Q: What are the sequences?

A: The target, a DUF5615 domain-containing protein from an Alphaproteobacteria bacterium, is MSARDMASGLLFDECVDLTLAVPAFSPHAQIVLVRDILPGANDHVVLADARSRGFILVTEDAGFGRLLFHLKAPSPKGIILIALDPLPRHERLKRLMVIAAQALTHAQGAFVTIGPKTVRTRKL

The starting antibody Fv is VH: QVQLVQSGAEVKKPGASVKVSCRASGYNFAEHPIHWVRQAPGQGLEWMGWSMALIDKTNYTQKFQGRVTLTTDTSINTAYMELSRLRPDDTAVYYCARIKYTERGGRSLDPWGQGTLVTVSS VL: QSVLTQPPSASGSPGQSVTISCTGTSNDFGNYNYLSWYQHHPGKAPKLMIYEVSKRPSGVPDRFSGSKSGNTASLTVSGLQAEDEADYYCNSIGNNNVVVFGGGTKLTVL

In silico complex, binder last:
Amino acid sequence: MSARDMASGLLFDECVDLTLAVPAFSPHAQIVLVRDILPGANDHVVLADARSRGFILVTEDAGFGRLLFHLKAPSPKGIILIALDPLPRHERLKRLMVIAAQALTHAQGAFVTIGPKTVRTRKL
Amino acid sequence: QVQLVQSGAEVKKPGASVKVSCRASGYNFAEHPIHWVRQAPGQGLEWMGWSMALIDKTNYTQKFQGRVTLTTDTSINTAYMELSRLRPDDTAVYYCARIKYTERGGRSLDPWGQGTLVTVSS
Amino acid sequence: QSVLTQPPSASGSPGQSVTISCTGTSNDFGNYNYLSWYQHHPGKAPKLMIYEVSKRPSGVPDRFSGSKSGNTASLTVSGLQAEDEADYYCNSIGNNNVVVFGGGTKLTVL
């Protein structure tokens, strides 16, 4: 994946553990935090902001899947769902750091779920 | 207390190699990258590269690609920097430094080791 | 030459304030702030003085402050003291974990 394909950036939802996700993703893309620009915003507002920026939304909230696939909310450039809750913290850090670049590549136009052993992709 | 303690000064001839150690204590060694930075006499700080034991990954600046090897030994919480084919302009103080993560996931270099003088002369 | 540009020297008298600038490009000063300042006394390890543009680690006096406007960061040392005489480096950690240092500023206390 070329740097041009990752030029837009990432919007991090307020639920994201910054101490894990920022070290993993910041080497690969610009990061904007919902907590800094839209504190307390509901999920529709967060999606709209990511879409207006042309950004990939990064979240730990699986509920965005319902908004996009069931309720047909307008999509951002892509979504990365971090679903690593079963893992101890150091394994979550390792997993994210290893997979971040691949996940960003797959998230172009897609909903990507990062699990402990898999990366699942669903086209938006 | 988080500490990085480096090996002692070295005097080398051109063409030789040097291996500097950096022993870490007081934190989870594998989870934090170790960066290597040098300062030649009269010069500023020059970044060389980093290693991170947790993911078994290294990266180097292009200037040092092919001459520098960064390794770690987690059994003794130690990082190593080996610089080969030494030249007189490699004379410098070599520092290791740990990436410290902030609550927002930011990164800074804290702490630094005390430095290791490497002198390259015939 | 460094990507981050600092003046090579700065000076002030005890009790005065001095500001050291650090100018880079938009790539060095992205929206997420990794900018730090280090104090370096010769013969000692560099010491982190400011991280994330303006935050002080524990043990750094509040007379050291940092700010950023556009592509220029500033370190201000107020109430100058003799021990503040040192080299000061700005630093950013950018995409791909690339570390960039400024060229350094020698601060002289007159």

Q: Where does the antibody sit?

A: With sequential numbering, H: and L: mark its heavy and light chains, and unprefixed residues are the target's. CDR-H1 and CDR-H2 meet the helix spanning H90 to V98. CDR-H3 and the light chain cover V22 to P27 and reach toward L33, R35 and D36. All structures and outcomes here are computed rather than measured, each effect coming from a comparison of predicted interfaces.

Q: Are the swaps H:L54->Y and L:N96->L an improvement on the start?

A: Yes, a large predicted improvement, and this becomes the incumbent. In CDR-H2, the tyrosine lies against K94 and M97, where leucine met L93 and K94. In CDR-L3, asparagine only grazed P27, whereas leucine nestles against M6, H28 and A29. The pose shifts, bringing H:W50, H:M52 and H:K57 onto P27 and breaking the H:R104 salt bridge to D36. Added nonpolar contact plausibly helps, though neither swap is isolated.

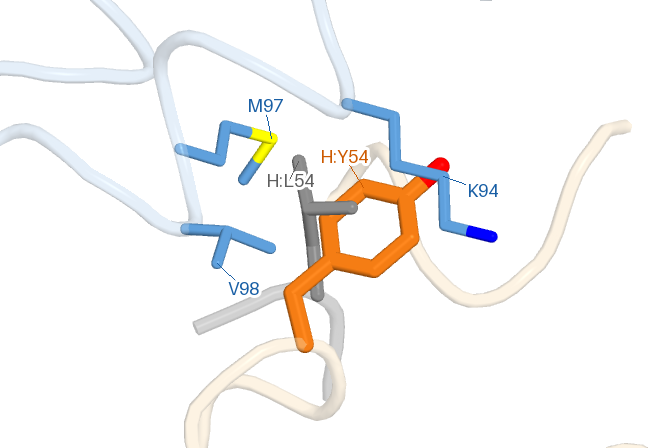
H:L54->Y near K94, M97 and V98, overlaid in the new pose, with the old side chain gray, the new orange and the target blue. Here and below, any dashes link polar atoms that lie close in one sampled model; the text counts only contacts that most of the models share.

Q: In the model, do H:Y101->A and L:N31->A tighten or loosen the complex?

A: They loosen the modelled complex greatly. The CDR-H3 tyrosine covers V22 and P23, while alanine reaches only P23. L:A31 meets D36 instead of brushing I37. Losing a ring over nonpolar residues is a likely cost.

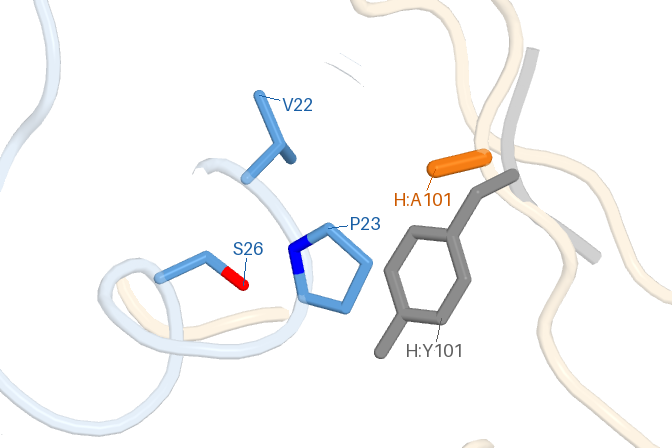
H:Y101->A beside V22, P23 and S26.

Q: What happens to binding with H:Y101->Q and L:N33->I?

A: Predicted binding deteriorates sharply. Glutamine keeps V22 and P23 and adds a hydrogen bond to the L18 backbone, but may replace a flat ring poorly. L:I33 puts a greasy group against charged D36, where asparagine had no steady contact. H:R104 and L:Y34 also lose their hydrogen bonds to R35.

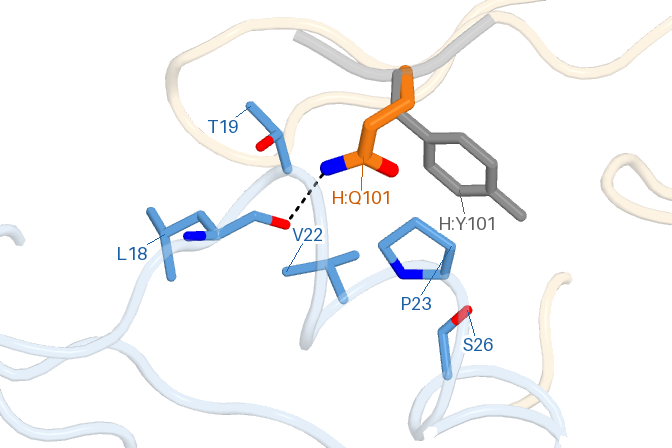
H:Y101->Q near L18, V22 and P23.

Q: Does the variant with H:R104->Y and L:L96->M beat the incumbent?

A: No, it is a predicted step backward. Tyrosine removes a positive charge beside R35 and preserves the backbone hydrogen bond there. Methionine trades M6 for P27 and gains a backbone bond with S26. However, L:Y34 loses its bond to R35 and H:E103 leaves T19, which may outweigh any relief of repulsion.

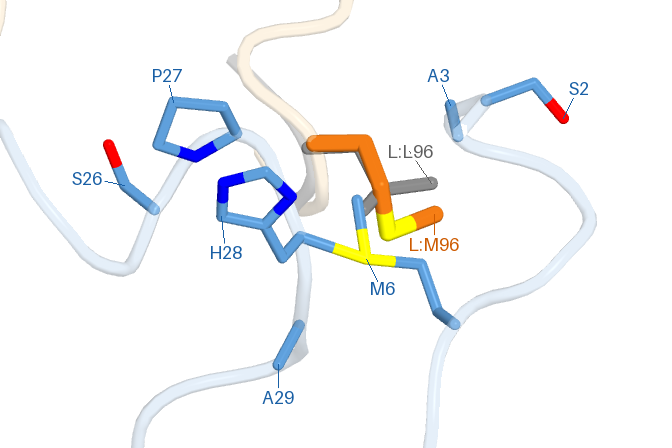
L:L96->M near M6 and S26 through A29.

Q: Do H:K57->N and L:Y34->K make the complex tighter or looser?

A: Looser, the model predicts. The long H:K57 side chain rests on P27 and H28, and the shorter asparagine finds no lasting partner. L:K34 exchanges tyrosine's hydrogen bond to R35 for a salt bridge with D36, apparently not enough to compensate.

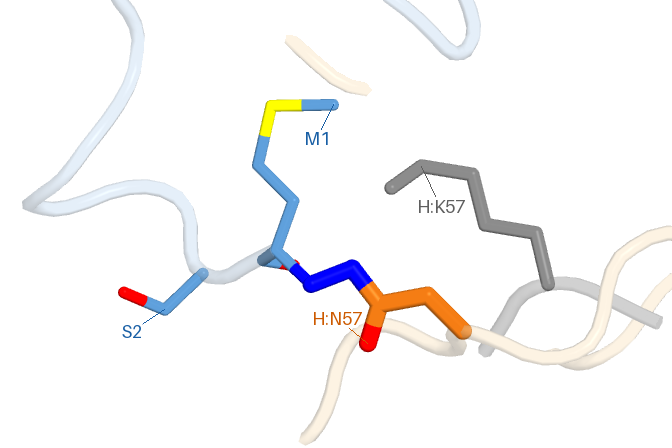
H:K57->N near M1 and S2, with the old binder overlaid on the new pose.

Q: How does binding respond to H:Y54->W and H:Y101->S?

A: It is predicted to fall steeply, and the model cannot place the antibody reliably. Tryptophan may crowd K94 and M97, and serine offers little to cover V22 and P23, but the new contacts are unknown.

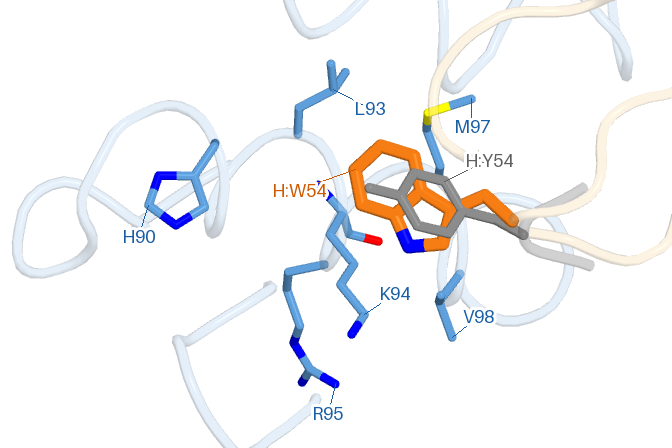
H:Y54->W near K94, M97 and V98, overlaid on the earlier pose.

Q: Are H:Y101->E and H:T102->N an improvement?

A: No, a large predicted setback, with no trustworthy pose. H:T102 only skims T19, so I suspect the charge replacing the ring over V22 and P23.

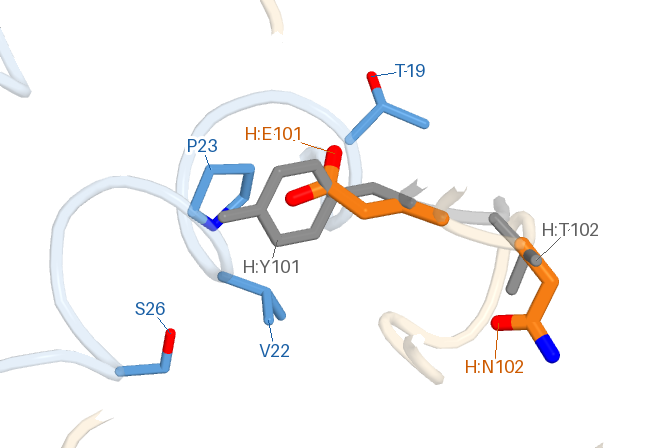
H:Y101->E and H:T102->N near T19, V22 and P23.

Q: Do L:N31->R and L:N95->R tighten or loosen things?

A: The computed complex is far looser and its arrangement uncertain. The asparagines sit lightly by I37 and against Q30, respectively. Long, positive side chains might fit poorly there, though no contacts confirm it.

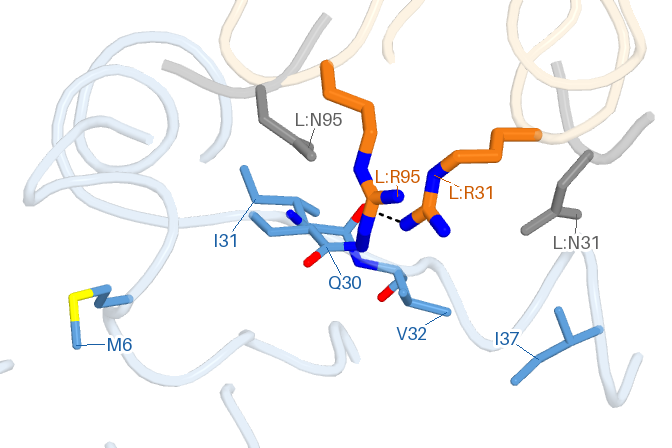
L:N95->R and L:N31->R near Q30, V32 and I37.

Q: What happens to binding with H:Y54->L and L:N95->I?

A: Predicted binding stays about level, so the incumbent remains. Leucine keeps M97 and trades K94 for V98, while isoleucine meets Q30 as asparagine did. L:L96 gains A7, and L:Y34 loses its bond to R35. This hints that L:L96 drove much of the first trial's gain, although L:I95 could be masking a loss.

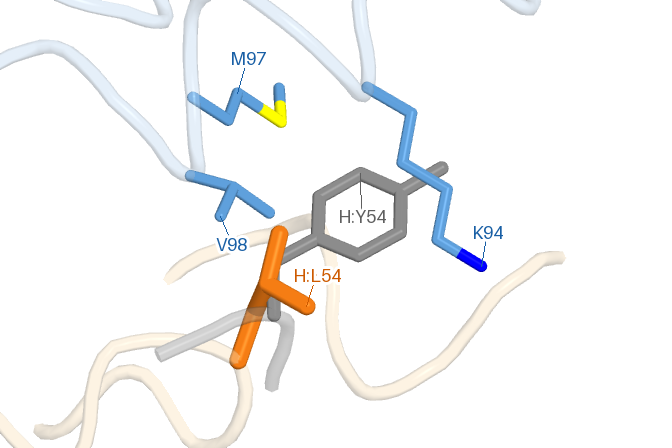
H:Y54->L beside K94, M97 and V98.

Q: Do L:L96->N and L:N97->P improve on the incumbent?

A: No, the prediction is far worse, without a dependable pose. The swaps remove the leucine lying against M6, H28 and A29, and the asparagine that hydrogen-bonds to S26. Proline may also distort CDR-L3.

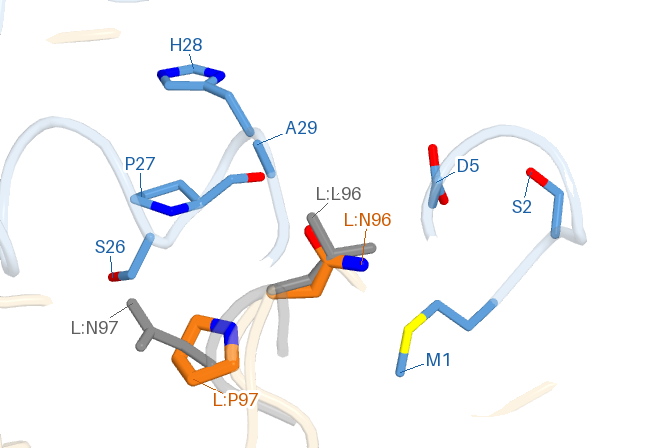
L:L96->N and L:N97->P near S26 through A29.

Q: Is the complex tighter or looser with H:Y54->E and H:R104->Y?

A: Much looser in the model, which settles on no clear pose. H:Y104 appeared earlier in a milder loss, so suspicion falls on glutamate, a poor match for nonpolar M97 despite nearby K94.

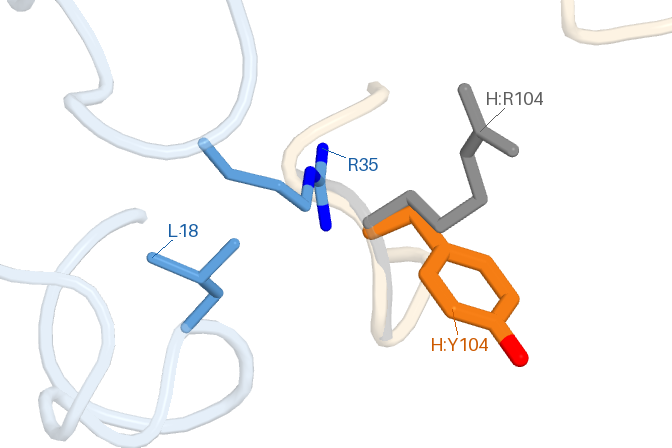
H:R104->Y near L18 and R35, overlaid on the earlier pose.

Q: What do H:I55->Y and L:L96->F do to binding?

A: It probably deteriorates, according to the model. Isoleucine only brushes H28, M97 and V98, while tyrosine rests on H28 and M97 and hydrogen-bonds to the A24 and M97 backbones. Phenylalanine keeps H28 and A29 but loses M6. H:Y54 leaves K94 and H:R107 leaves V22, so the extra bulk may displace neighbours.

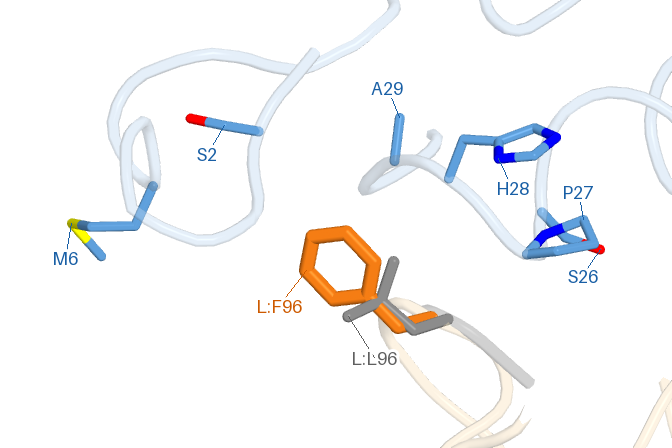
L:L96->F near M6, H28 and A29.

Q: Is the variant carrying H:A30->T and L:N97->Q better?

A: No, it is predicted to be worse. H:T30 grazes M97 just as alanine does. Glutamine, a carbon longer than asparagine, loses the S26 hydrogen bond and merely skims S26 and P27, suggesting that reach matters here.

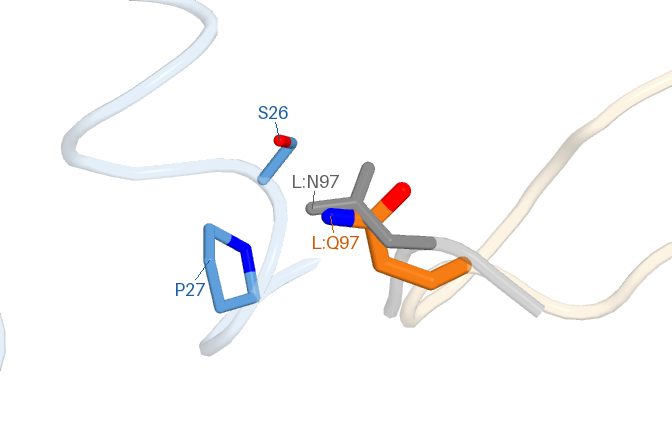
L:N97->Q beside S26 and P27.

Q: Do H:I99->L and L:V53->A tighten or loosen the complex?

A: They tighten the modelled complex, and this variant becomes the incumbent. Neither position, in CDR-H3 and CDR-L2 respectively, touches the target steadily before or after. L:Y34 gains contact with D36, while H:E31 leaves L93, H:M52 leaves P27 and H:E103 leaves T19. The contacts don't explain the gain, though the loops may settle differently.

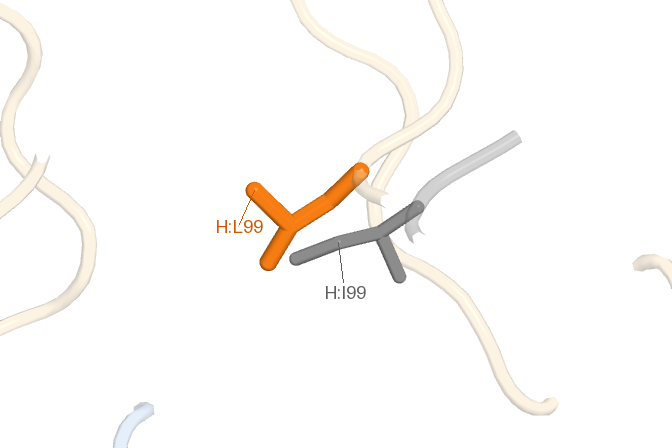
H:I99->L, with no target residue close enough to draw.

Q: What happens to binding with H:W50->L and H:G105->M?

A: Predicted binding drops heavily. Leucine loses tryptophan's contact with P27. Methionine lies against V22 and L33, where glycine just brushed L18 and V22, and the pose shifts. H:E31 gains a salt bridge with R89 but leaves M97, and H:I55 leaves P27. Filling the space beside glycine may push the antibody out of position.

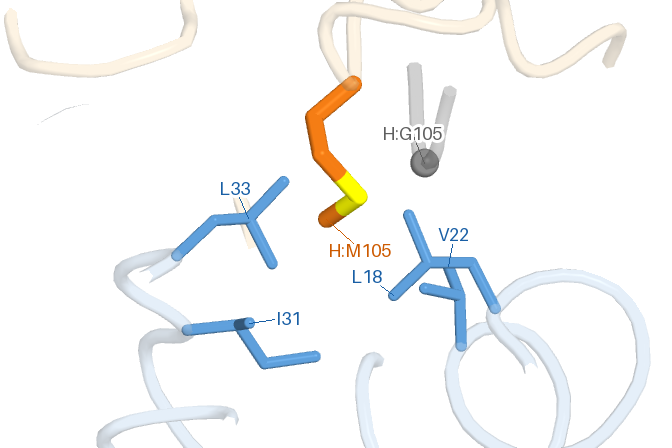
H:G105->M near L18, V22 and L33.

Q: Are H:W50->Y and L:N97->S an improvement?

A: No, a large predicted step backward. Serine still hydrogen-bonds to S26 and adds a backbone bond, but tyrosine hardly reaches P27, and H:E31 and H:M52 both lose M97. Tryptophan's broad ring may be hard to replace.

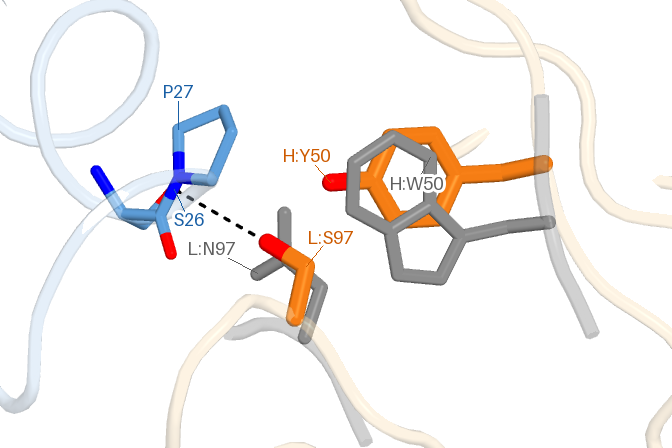
L:N97->S and H:W50->Y beside S26 and P27.

Q: Do H:R104->Y and H:G105->E tighten or loosen the complex?

A: They loosen it greatly in the model, leaving no credible pose. The arginine against R35 is gone, and glutamate replaces a flexible glycine beside nonpolar L18 and V22. Either could contribute.

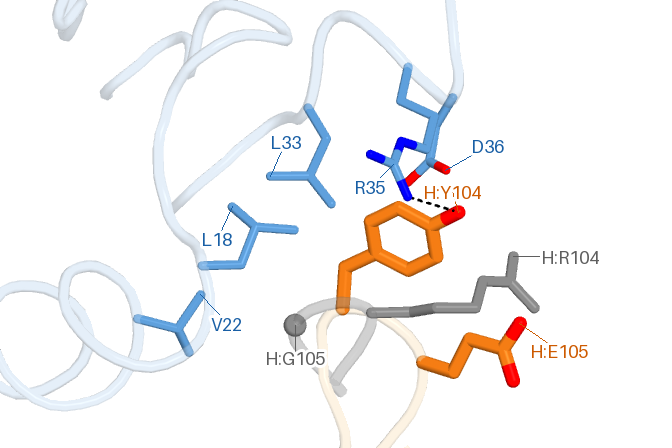
H:R104->Y and H:G105->E near L18, V22, R35 and D36.

Q: Which design comes out best overall?

A: The one carrying H:L54->Y, L:N96->L, H:I99->L and L:V53->A. It is predicted to bind far better than the start, with a confidently modelled interface.

Its sequence is VH: QVQLVQSGAEVKKPGASVKVSCRASGYNFAEHPIHWVRQAPGQGLEWMGWSMAYIDKTNYTQKFQGRVTLTTDTSINTAYMELSRLRPDDTAVYYCARLKYTERGGRSLDPWGQGTLVTVSS VL: QSVLTQPPSASGSPGQSVTISCTGTSNDFGNYNYLSWYQHHPGKAPKLMIYEASKRPSGVPDRFSGSKSGNTASLTVSGLQAEDEADYYCNSIGNLNVVVFGGGTKLTVL

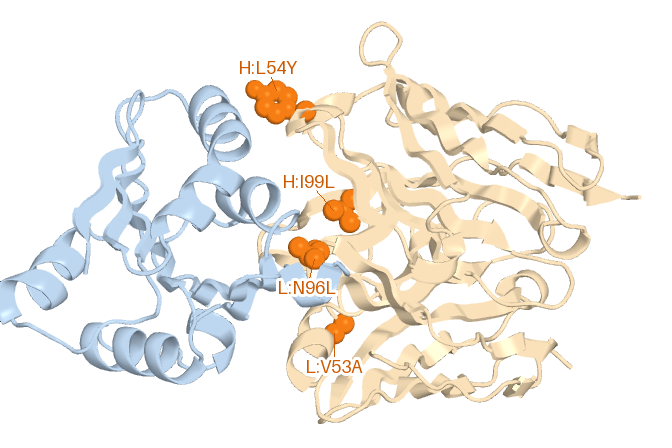
The final complex, with the target pale blue, the binder pale orange and the changed side chains as orange spheres.

Q: What does this target want from a binder?

A: Since every trial pairs swaps, each position's role is an inference. The predictions favor nonpolar contact around P27 to A29, with L:L96 against A7, H28 and A29, and H:W50, H:I55 and the long H:K57 on P27. They favor the H:Y101 ring over P23, and tyrosine or perhaps leucine at H:54 against M97. Among polar contacts, they support keeping L:N97 bonded to S26, L:Y34 by D36 and H:R104 against R35, despite the like charges.

They disfavor variants with small or polar replacements for H:Y101, smaller side chains at H:50, tryptophan or glutamate at H:54, bulk at H:105, or arginines at L:31 and L:95. New hydrogen bonds and salt bridges repeatedly fail to offset other losses, while modest swaps away from the contact surface can improve predicted binding.